The target is an Lrp/AsnC family transcriptional regulator from the TACK group.

Target sequence: MKSEKTVSAYVLITCDKGTEESVIEEIRHVDYVKEVQETFGAYNIIAKLVSRKAELIKKAISWQMRKISNVKSTLLLMEV

Starting antibody Fv, numbered sequentially along each chain: VH: QVQLVQSGAELKKPGSSVKVSCKASGYDFDDYIINWVKQAPGQGLEWIGRIDPIVDKKHYNQDFKDKATLTVDKSTNTAYMELSSLRSEDTAVYYCARSLFGILLDWGQGTLVTVSS VL: DIQMTQSPSTLSASVGDRVTITCKASENIDIYLSWYQQKPGKAPKLLIYGASILHTGVPSRFSGSGSGTDFTLTISSLQPDDFATYYCGQDFSPSLTFGQGTKVEVK

Predicted starting complex, target first:
Amino acid sequence: MKSEKTVSAYVLITCDKGTEESVIEEIRHVDYVKEVQETFGAYNIIAKLVSRKAELIKKAISWQMRKISNVKSTLLLMEV
Amino acid sequence: QVQLVQSGAELKKPGSSVKVSCKASGYDFDDYIINWVKQAPGQGLEWIGRIDPIVDKKHYNQDFKDKATLTVDKSTNTAYMELSSLRSEDTAVYYCARSLFGILLDWGQGTLVTVSS
Amino acid sequence: DIQMTQSPSTLSASVGDRVTITCKASENIDIYLSWYQQKPGKAPKLLIYGASILHTGVPSRFSGSGSGTDFTLTISSLQPDDFATYYCGQDFSPSLTFGQGTKVEVK
């Protein structure tokens, strides 16, 4: 049986107020990002990342997502 | 070893189209992004766009969004770039390259596309 | 788009020389810069990423430095295999851009 297991993760993101649309557009270009949308509450944005390796998702967050200037924090939630 | 093997040189008339292939081997195709880069004769490198094979997401250089179309076939580990409405300024060597995070790790050998009357 | 400007455009050097190539970004790109080597008729080859991290298999005579807008590629002792054109490229932006190239040729 050939199993192409993928791993999914959700990233909860806070950003500077009023910058949500521009931050969403930048996150859309981060490797492995499948979906990104605005949220209400303690976090402004949620992104879903999909890869075959959790390590690649973590590296995309640290290398690509955290460089976005209006991003204040990220919280990674790996899907079980 | 990672290999990206591109299709052979093409001689085309203005107004036609061309589809360049890039067959990948030696790695898990779905883990990496495929990019395309143009190099006109005697010129530097110009990024065309990239495609993520897992999430089927594409990003184009704005200068190429009406020129290039990127696709993948995961069953054959092959990426494709189609150039439409060919003009003389489209004459160039076109490279595919696999990347992580915008870092172009491994490159194909290049495909010369010549557009001439 | 972020413009990348290399200097010099052409550099004449001898085997054994220390060679320095610079790359300047039109805006702050932090450390998100790579260096590529291209020989005539061949594809580019990655040398350095993250401004200073040597790619696997690249000889230790190559080194990179810089952050922000000013970056340097150094070849500590030029070898015959090092005569080539070198390009910097940034991945800070979703749209990748490259410098215009620096040709290192025999003196």
């Amino acid at each position: 049986m050939k199993s192409e297991k993928t791993v999914s993760a959700y990233v909860l993101i806070t950003c500077d107020k009023g910058t949500e649309e521009s931050v969403i557009e930048e996150i859309r270009h981060v490797d492995y990002v499948k979906e990104v949308q605005e949220t209400f509450g303690a976090y402004n944005i949620i992104a879903k990342l999909v890869s075959r390796k959790a390590e690649l998702i973590k590296k995309a967050i640290s290398w690509q997502m955290r460089k976005i200037s209006n991003v204040k924090s990220t919280l990674l939630l790996m899907e079980v | 070893q990672v290999q990206l093997v591109q299709s052979g040189a093409e001689l085309k008339k203005p107004g036609s189209s061309v589809k360049v292939s890039c067959k990948a081997s030696g790695y898990d195709f779905d883990d990496y992004i495929i990019n395309w880069v143009k190099q006109a004769p005697g010129q530097g490198l110009e990024w065309i766009g990239r495609i993520d094979p897992i999430v089927d997401k594409k990003h184009y250089n704005q200068d190429f969004k009406d020129k290039a179309t990127l696709t993948v076939d995961k069953s054959t580990n092959t990426a494709y770039m189609e150039l439409s409405s060919l003009r003389s300024e489209d004459t160039a060597v076109y490279y595919c390259a696999r990347s992580l995070f915008g870092i172009l790790l491994d490159w194909g050998q290049g495909t010369l596309v010549t557009v001439s009357s | 788009d972020i413009q990348m400007t290399q200097s010099p455009s052409t550099l004449s050097a001898s085997v054994g020389d220390r060679v320095t190539i610079t790359c300047k970004a039109s805006e702050n790109i932090d450390i998100y810069l790579s260096w590529y080597q291209q020989k005539p008729g061949k594809a580019p080859k990655l040398l350095i990423y993250g401004a200073s991290i040597l790619h696997t298999g690249v000889p230790s005579r190559f080194s990179g430095s810089g952050s922000g807008t000013d970056f340097t590629l150094t070849i500590s002792s030029l070898q015959p295999d090092d005569f080539a054109t070198y390009y910097c490229g940034q991945d800070f932006s979703p749209s990748l851009t490259f410098g215009q190239g620096t040709k290192v040729e025999v003196k």

All structures and binding outcomes here are computed predictions, and none comes from an assay.

In trial 1, heavy D30E likely makes the binder neither tighter nor looser than the template, meaning the best design so far, here the starting Fv. Heavy D30, in CDR-H1, only grazes target R52, while the longer glutamate lies against that loop arginine and forms a salt bridge. Such pairs often yield little when water competes for both charges, which may be the case here. The template is unchanged.

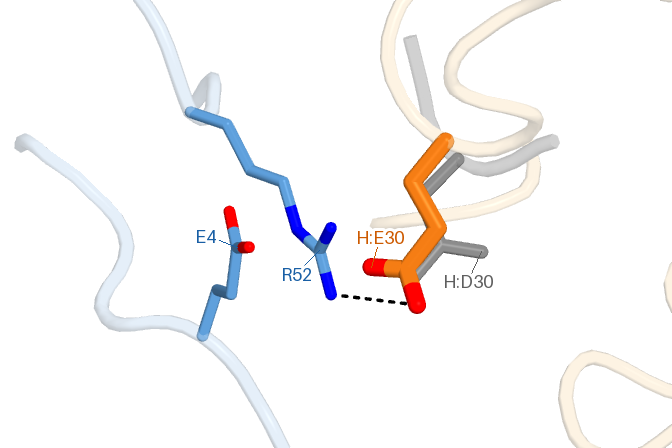
Heavy D30E near target E4 and R52, with the old side chain in gray, the new one in orange and target residues in blue. Here and below, any dashes link polar atoms that lie close in one sampled model; some don't hold up in repeat predictions, and the text doesn't count them.

In trial 2, heavy I33L/light D91N produces tighter predicted binding than the template. Leucine at heavy 33, in CDR-H1, rests on target D31 as isoleucine does. Light 91, in CDR-L3, loses its negative charge and its backbone hydrogen bond to target K67. These contacts do not explain the gain, and neither replacement can be credited alone. Both enter the template.

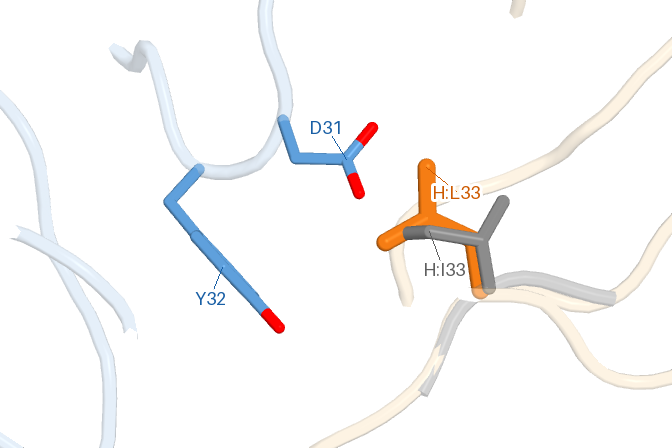
Heavy I33L beside target D31 and Y32.

Trial 3 evaluates heavy D52F/H59Y, which is predicted neither to help nor to hurt binding. In CDR-H2, heavy 52 trades a hydrogen bond to the backbone of target Y32 for packing against that residue. Tyrosine at heavy 59 repeats what histidine does, bonding to the backbone of target R28 and leaning on target H29. Nearby, heavy D31 exchanges its salt bridge with target K53 for hydrogen bonds to target S51 and R52. Gains and losses may cancel, and the template stays.

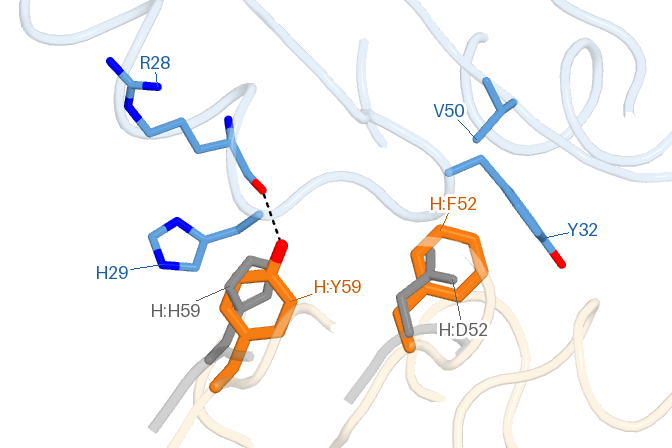
Heavy D52F/H59Y with target R28, H29, Y32 and V50.

In trial 4, light F92I likely makes the binder looser than the template. The CDR-L3 phenylalanine lies against target K67, and its backbone hydrogen-bonds to that lysine. Isoleucine keeps neither contact. A flat ring probably supports the long lysine side chain better than a short, branched group does. Light F92 is retained.

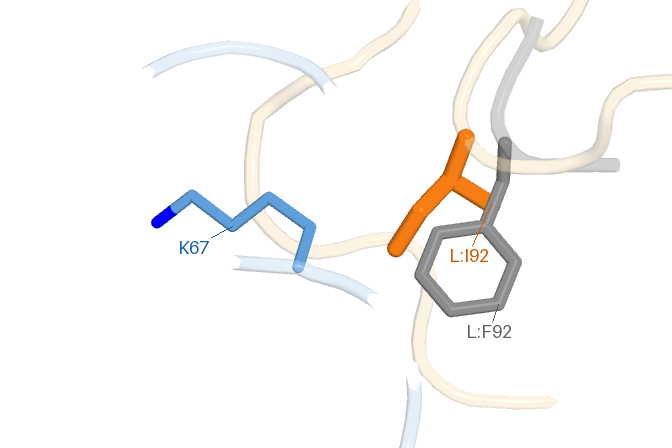
Light F92I next to target K67.

In trial 5, heavy G102L/light Y32S produces much looser predicted binding. In the template, light Y32 in CDR-L1 hydrogen-bonds to the backbone of target W63 and packs against target W63 and K67, while heavy G102 in CDR-H3 just brushes target Q64. The variant cannot be placed on the target with confidence, so its contacts are unknown. Losing the tyrosine ring, crowding the glycine position, or both could be responsible. Neither replacement is kept.

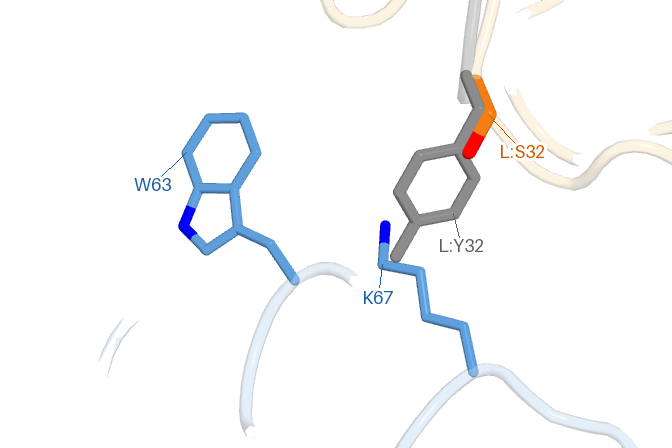
Light Y32S with target W63 and K67.

Trial 6 evaluates heavy L33T/I54L, which hurts predicted binding badly. The smaller, polar threonine at heavy 33 nearly loses touch with target D31. Leucine at heavy 54, in CDR-H2, still covers the target strand residues V50 and S51. Thinner packing on target D31 is the visible loss, although the altered branching at heavy 54 could matter too. The pair is discarded.

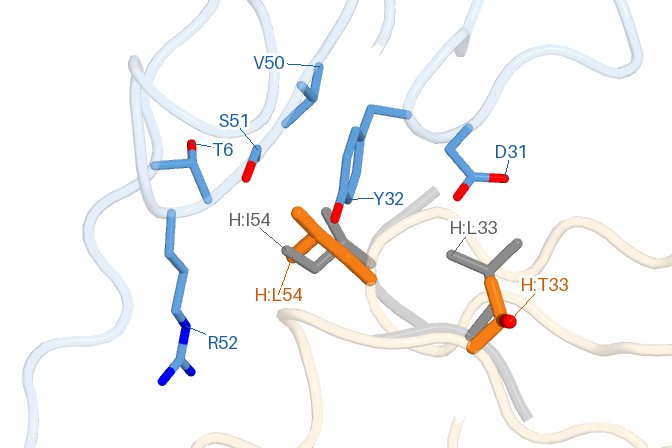
Heavy L33T/I54L among target D31, Y32, V50 and S51.

In trial 7, heavy D30E/light P94E likely leaves the binder neither tighter nor looser. In this template heavy D30 already pairs with target R52, and glutamate does the same. Light E94, in CDR-L3, keeps the proline's contact with target H29 but brings a negative charge close to target E26. That repulsion may offset a new salt bridge from heavy D28 to target K53 and a hydrogen bond from heavy R50 to the backbone of target H29. The template stays.

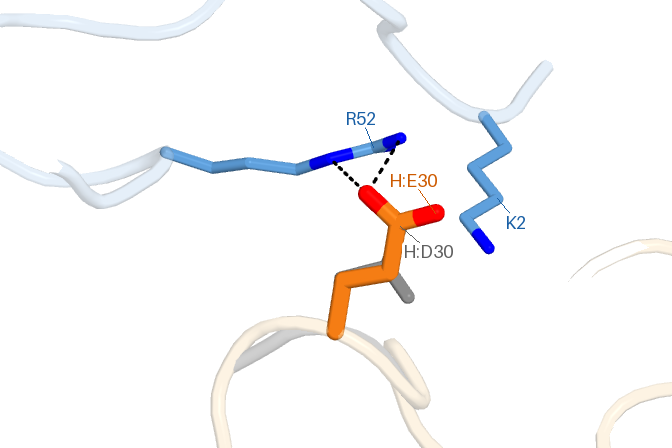
Heavy D30E near target K2 and R52.

In trial 8, heavy D30E/light F92W produces tighter computed binding. Heavy E30 preserves the salt bridge with target R52, and heavy D28 again gains one with target K53. Light W92 keeps both the backbone hydrogen bond and the packing with target K67. Since D30E changes little in trials 1 and 7, tryptophan is the likelier contributor, perhaps by offering the lysine a broader aromatic face. Both replacements join the template.

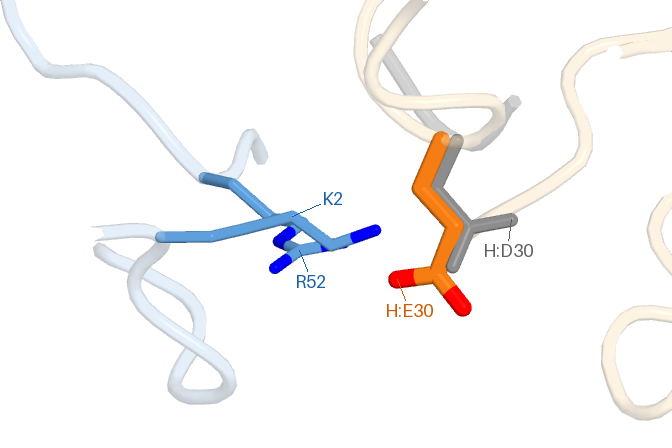
Heavy D30E with target K2 and R52.

Trial 9 evaluates heavy D28I/light P94S, which helps predicted binding. Heavy 28, in CDR-H1, gives up salt bridges with target K2 and K53 and instead packs against target R52. That arginine switches its salt bridge from heavy E30 to heavy D31, and heavy F101 gains contact with target Y32. Light S94 sits on target H29 as proline does. Nonpolar contact with the arginine's stem may be worth more than the lost charge pairs, but the two effects are not separated. Both are carried forward.

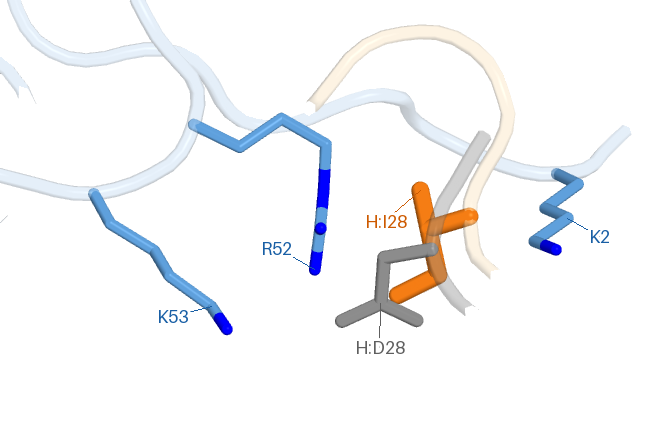
Heavy D28I with target K2, R52 and K53.

In trial 10, heavy I54R/I103L likely makes the binder much looser. Arginine at heavy 54 still touches target V50, but leaves target S51 and puts a positive charge near target R52. Heavy 103, in CDR-H3, loses its faint contact with target W63, and heavy D31 parts from target K53 and L56. Repulsion between the arginines is a plausible contributor. The template is unchanged.

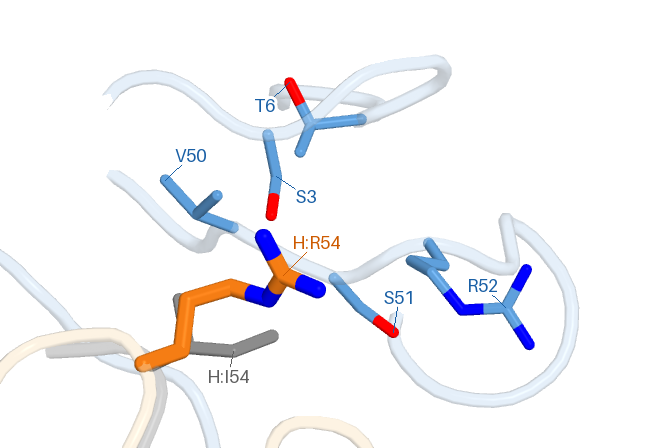
Heavy I54R near target T6, V50, S51 and R52.

In trial 11, heavy V55W/light Y32L produces far looser predicted binding. In CDR-H2, valine at heavy 55 touches target K34, whereas tryptophan spreads over target V33, K34 and V50 and bonds to the V33 backbone. Meanwhile heavy D52 loses its hydrogen bond to target Y32. Light L32 still reaches target K67 but no longer packs on or bonds to target W63. The added contacts apparently cannot repay these losses, and neither replacement is kept.

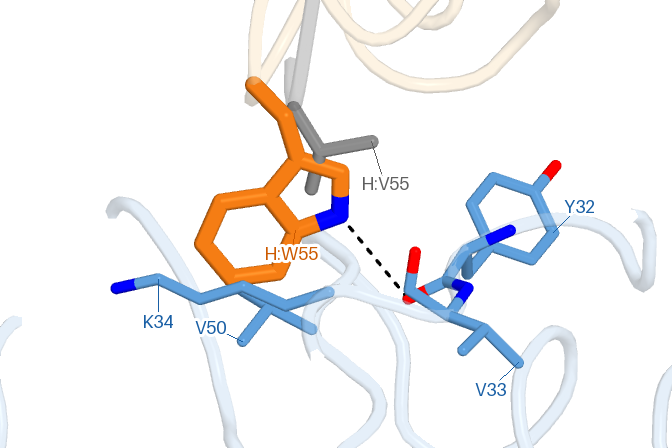
Heavy V55W against target Y32, V33, K34 and V50.

Trial 12 evaluates heavy G102L/I103T, which is predicted to hurt binding. Leucine at heavy 102 adds bulk but only skims target D31 and Q64. Threonine at heavy 103 loses the slight contact with target W63, and the salt bridge from heavy D31 to target K53 disappears. Glycine may allow a CDR-H3 shape that leucine disfavors, which would also fit trial 5. The template stays.

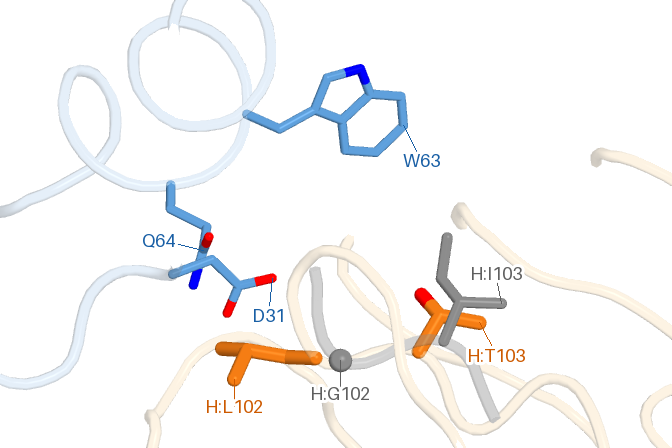
Heavy G102L/I103T near target D31, W63 and Q64.

In trial 13, heavy I54H/V55D likely makes the binder far looser. Histidine at heavy 54 leaves target V50 and S51 for target K34, which also gains salt bridges with heavy D55 and D52. However, heavy D52 loses its bond to the target Y32 backbone, and heavy D31 lets go of target K53 and L56. The polar pair seems to draw CDR-H2 toward the lysine at the expense of its fit elsewhere. It is not adopted.

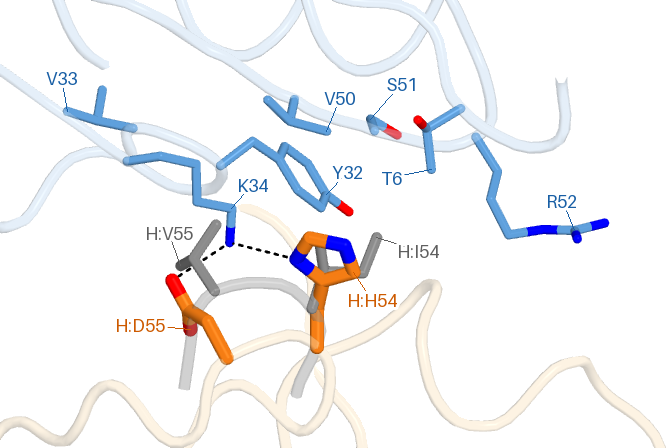
Heavy I54H/V55D with target Y32, K34, V50 and S51.

In trial 14, heavy P53I produces tighter predicted binding. Neither proline nor isoleucine at this CDR-H2 position makes lasting contact with the target, but the neighbors shift. Heavy I54 moves from target V50 to Y32, heavy V55 gains target Y32 and V33, and heavy K57 stops packing on target R28. The effect is probably indirect, with the loop settling differently once the proline ring is gone. The replacement enters the template.

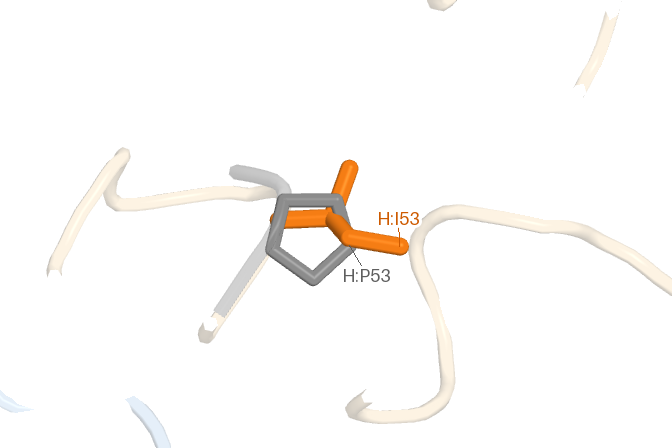
Heavy P53I, with no target residue close enough to be drawn.

Trial 15 evaluates heavy L33F/L100S, which greatly hurts computed binding. Phenylalanine at heavy 33 reaches target Y32 as well as D31, while heavy I54 and V55 lose their hold on that tyrosine. Serine at heavy 100, in CDR-H3, drops the leucine's contact with the target helix residue L56. The ring may displace CDR-H2, or a hydroxyl may suit this nonpolar spot poorly. Both replacements are dropped.

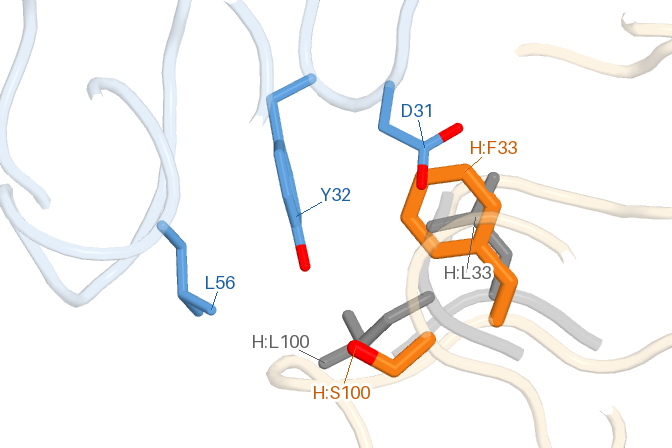
Heavy L33F/L100S with target D31, Y32 and L56.

In trial 16, heavy L100I/light Y49F likely leaves binding about level with the template. Isoleucine at heavy 100 exchanges firm packing on target L56 for glancing contacts with target D31, Y32 and L56, and heavy D52 comes near the like charge of target D31. Light 49, in the framework, has no steady target contact with either ring. Close packing from heavy 100 appears dispensable. The template stays.

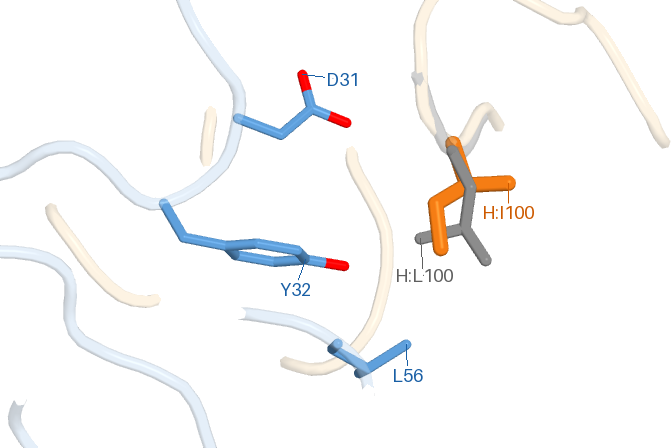
Heavy L100I beside target D31, Y32 and L56.

In trial 17, heavy D52P/F101E produces much looser predicted binding. Heavy F101, in CDR-H3, nests between target D31 and the helix residues K59, A60, W63 and Q64. Glutamate keeps the backbone hydrogen bond to target D31 but loses target K59 and A60 and sets its charge beside that aspartate. Proline at heavy 52 removes the bond to target Y32. That bond is also lost in trial 3 with no net penalty, so the glutamate or the proline's rigidity is the likelier problem. Neither is kept.

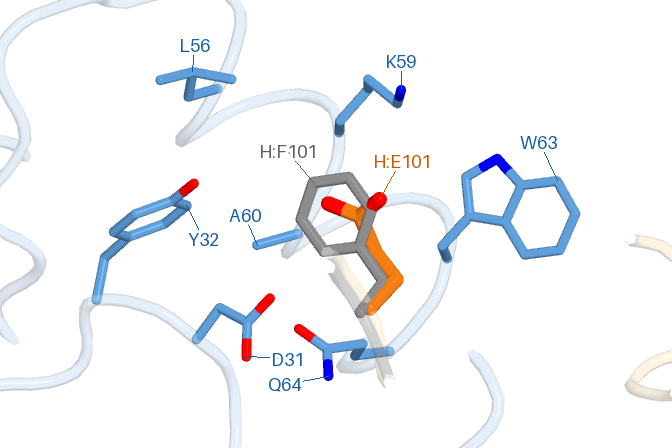
Heavy F101E among target D31, K59, A60, W63 and Q64.

Trial 18 evaluates heavy R50G/L100A, which is predicted neither to help nor to hurt binding. Heavy 50, in CDR-H2, loses only a marginal contact with target H29, and alanine at heavy 100 leaves target L56. Heavy K57 moves away from the like charge of target R28 and bonds to the target V33 backbone, possibly compensating. Tolerance of alanine suggests that lost leucine packing alone does not explain trial 15. The template is unchanged.

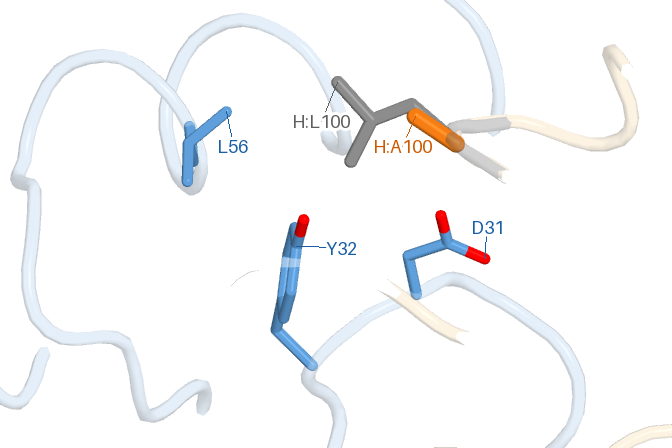
Heavy L100A near target D31, Y32 and L56.

The best design overall comes from trial 14 and carries heavy D28I/D30E/I33L/P53I and light D91N/F92W/P94S. It has a confidently modelled interface and is predicted to bind far more tightly than the starting Fv.

Final sequence: VH: QVQLVQSGAELKKPGSSVKVSCKASGYIFEDYLINWVKQAPGQGLEWIGRIDIIVDKKHYNQDFKDKATLTVDKSTNTAYMELSSLRSEDTAVYYCARSLFGILLDWGQGTLVTVSS VL: DIQMTQSPSTLSASVGDRVTITCKASENIDIYLSWYQQKPGKAPKLLIYGASILHTGVPSRFSGSGSGTDFTLTISSLQPDDFATYYCGQNWSSSLTFGQGTKVEVK

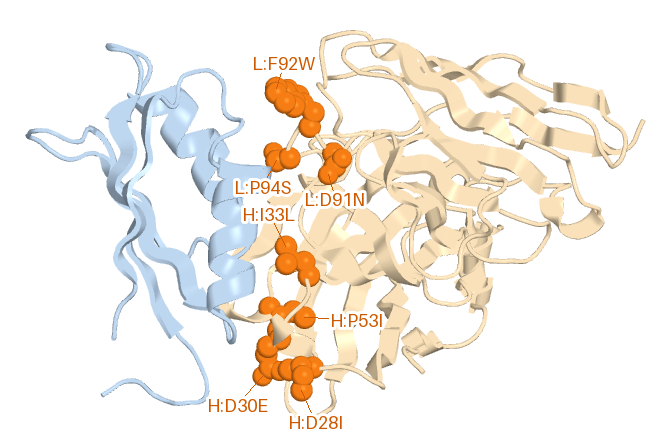
The final complex, with the target in pale blue, the binder in pale orange and side chains that differ from the start as orange spheres.

Against this target, the predictions favor aromatic side chains around target W63 and K67: phenylalanine at heavy 101, tyrosine at light 32, and tryptophan or phenylalanine at light 92. Around the target loop from D31 to V33 and the adjoining strands, they favor medium-sized nonpolar residues, namely heavy L33, I54 and V55, supported by isoleucine in place of proline at heavy 53. Target R52 and K53 are met by an acid at heavy 31, with isoleucine at heavy 28 resting on the arginine. Heavy 59 covers target H29 with either histidine or tyrosine, and heavy 30, heavy 100 and light 94 allow some variation.

The predictions disfavor aliphatic or small residues at those aromatic positions, charged or polar residues at heavy 54 and 55, an acid at heavy 101, leucine in place of heavy G102, and marked changes of size at heavy 33. Most of these warnings come from paired replacements, so blame for any single residue is tentative. Extra salt bridges do not reliably improve modelled binding, and preserving the close fit around target D31, Y32, W63 and K67 appears to matter more.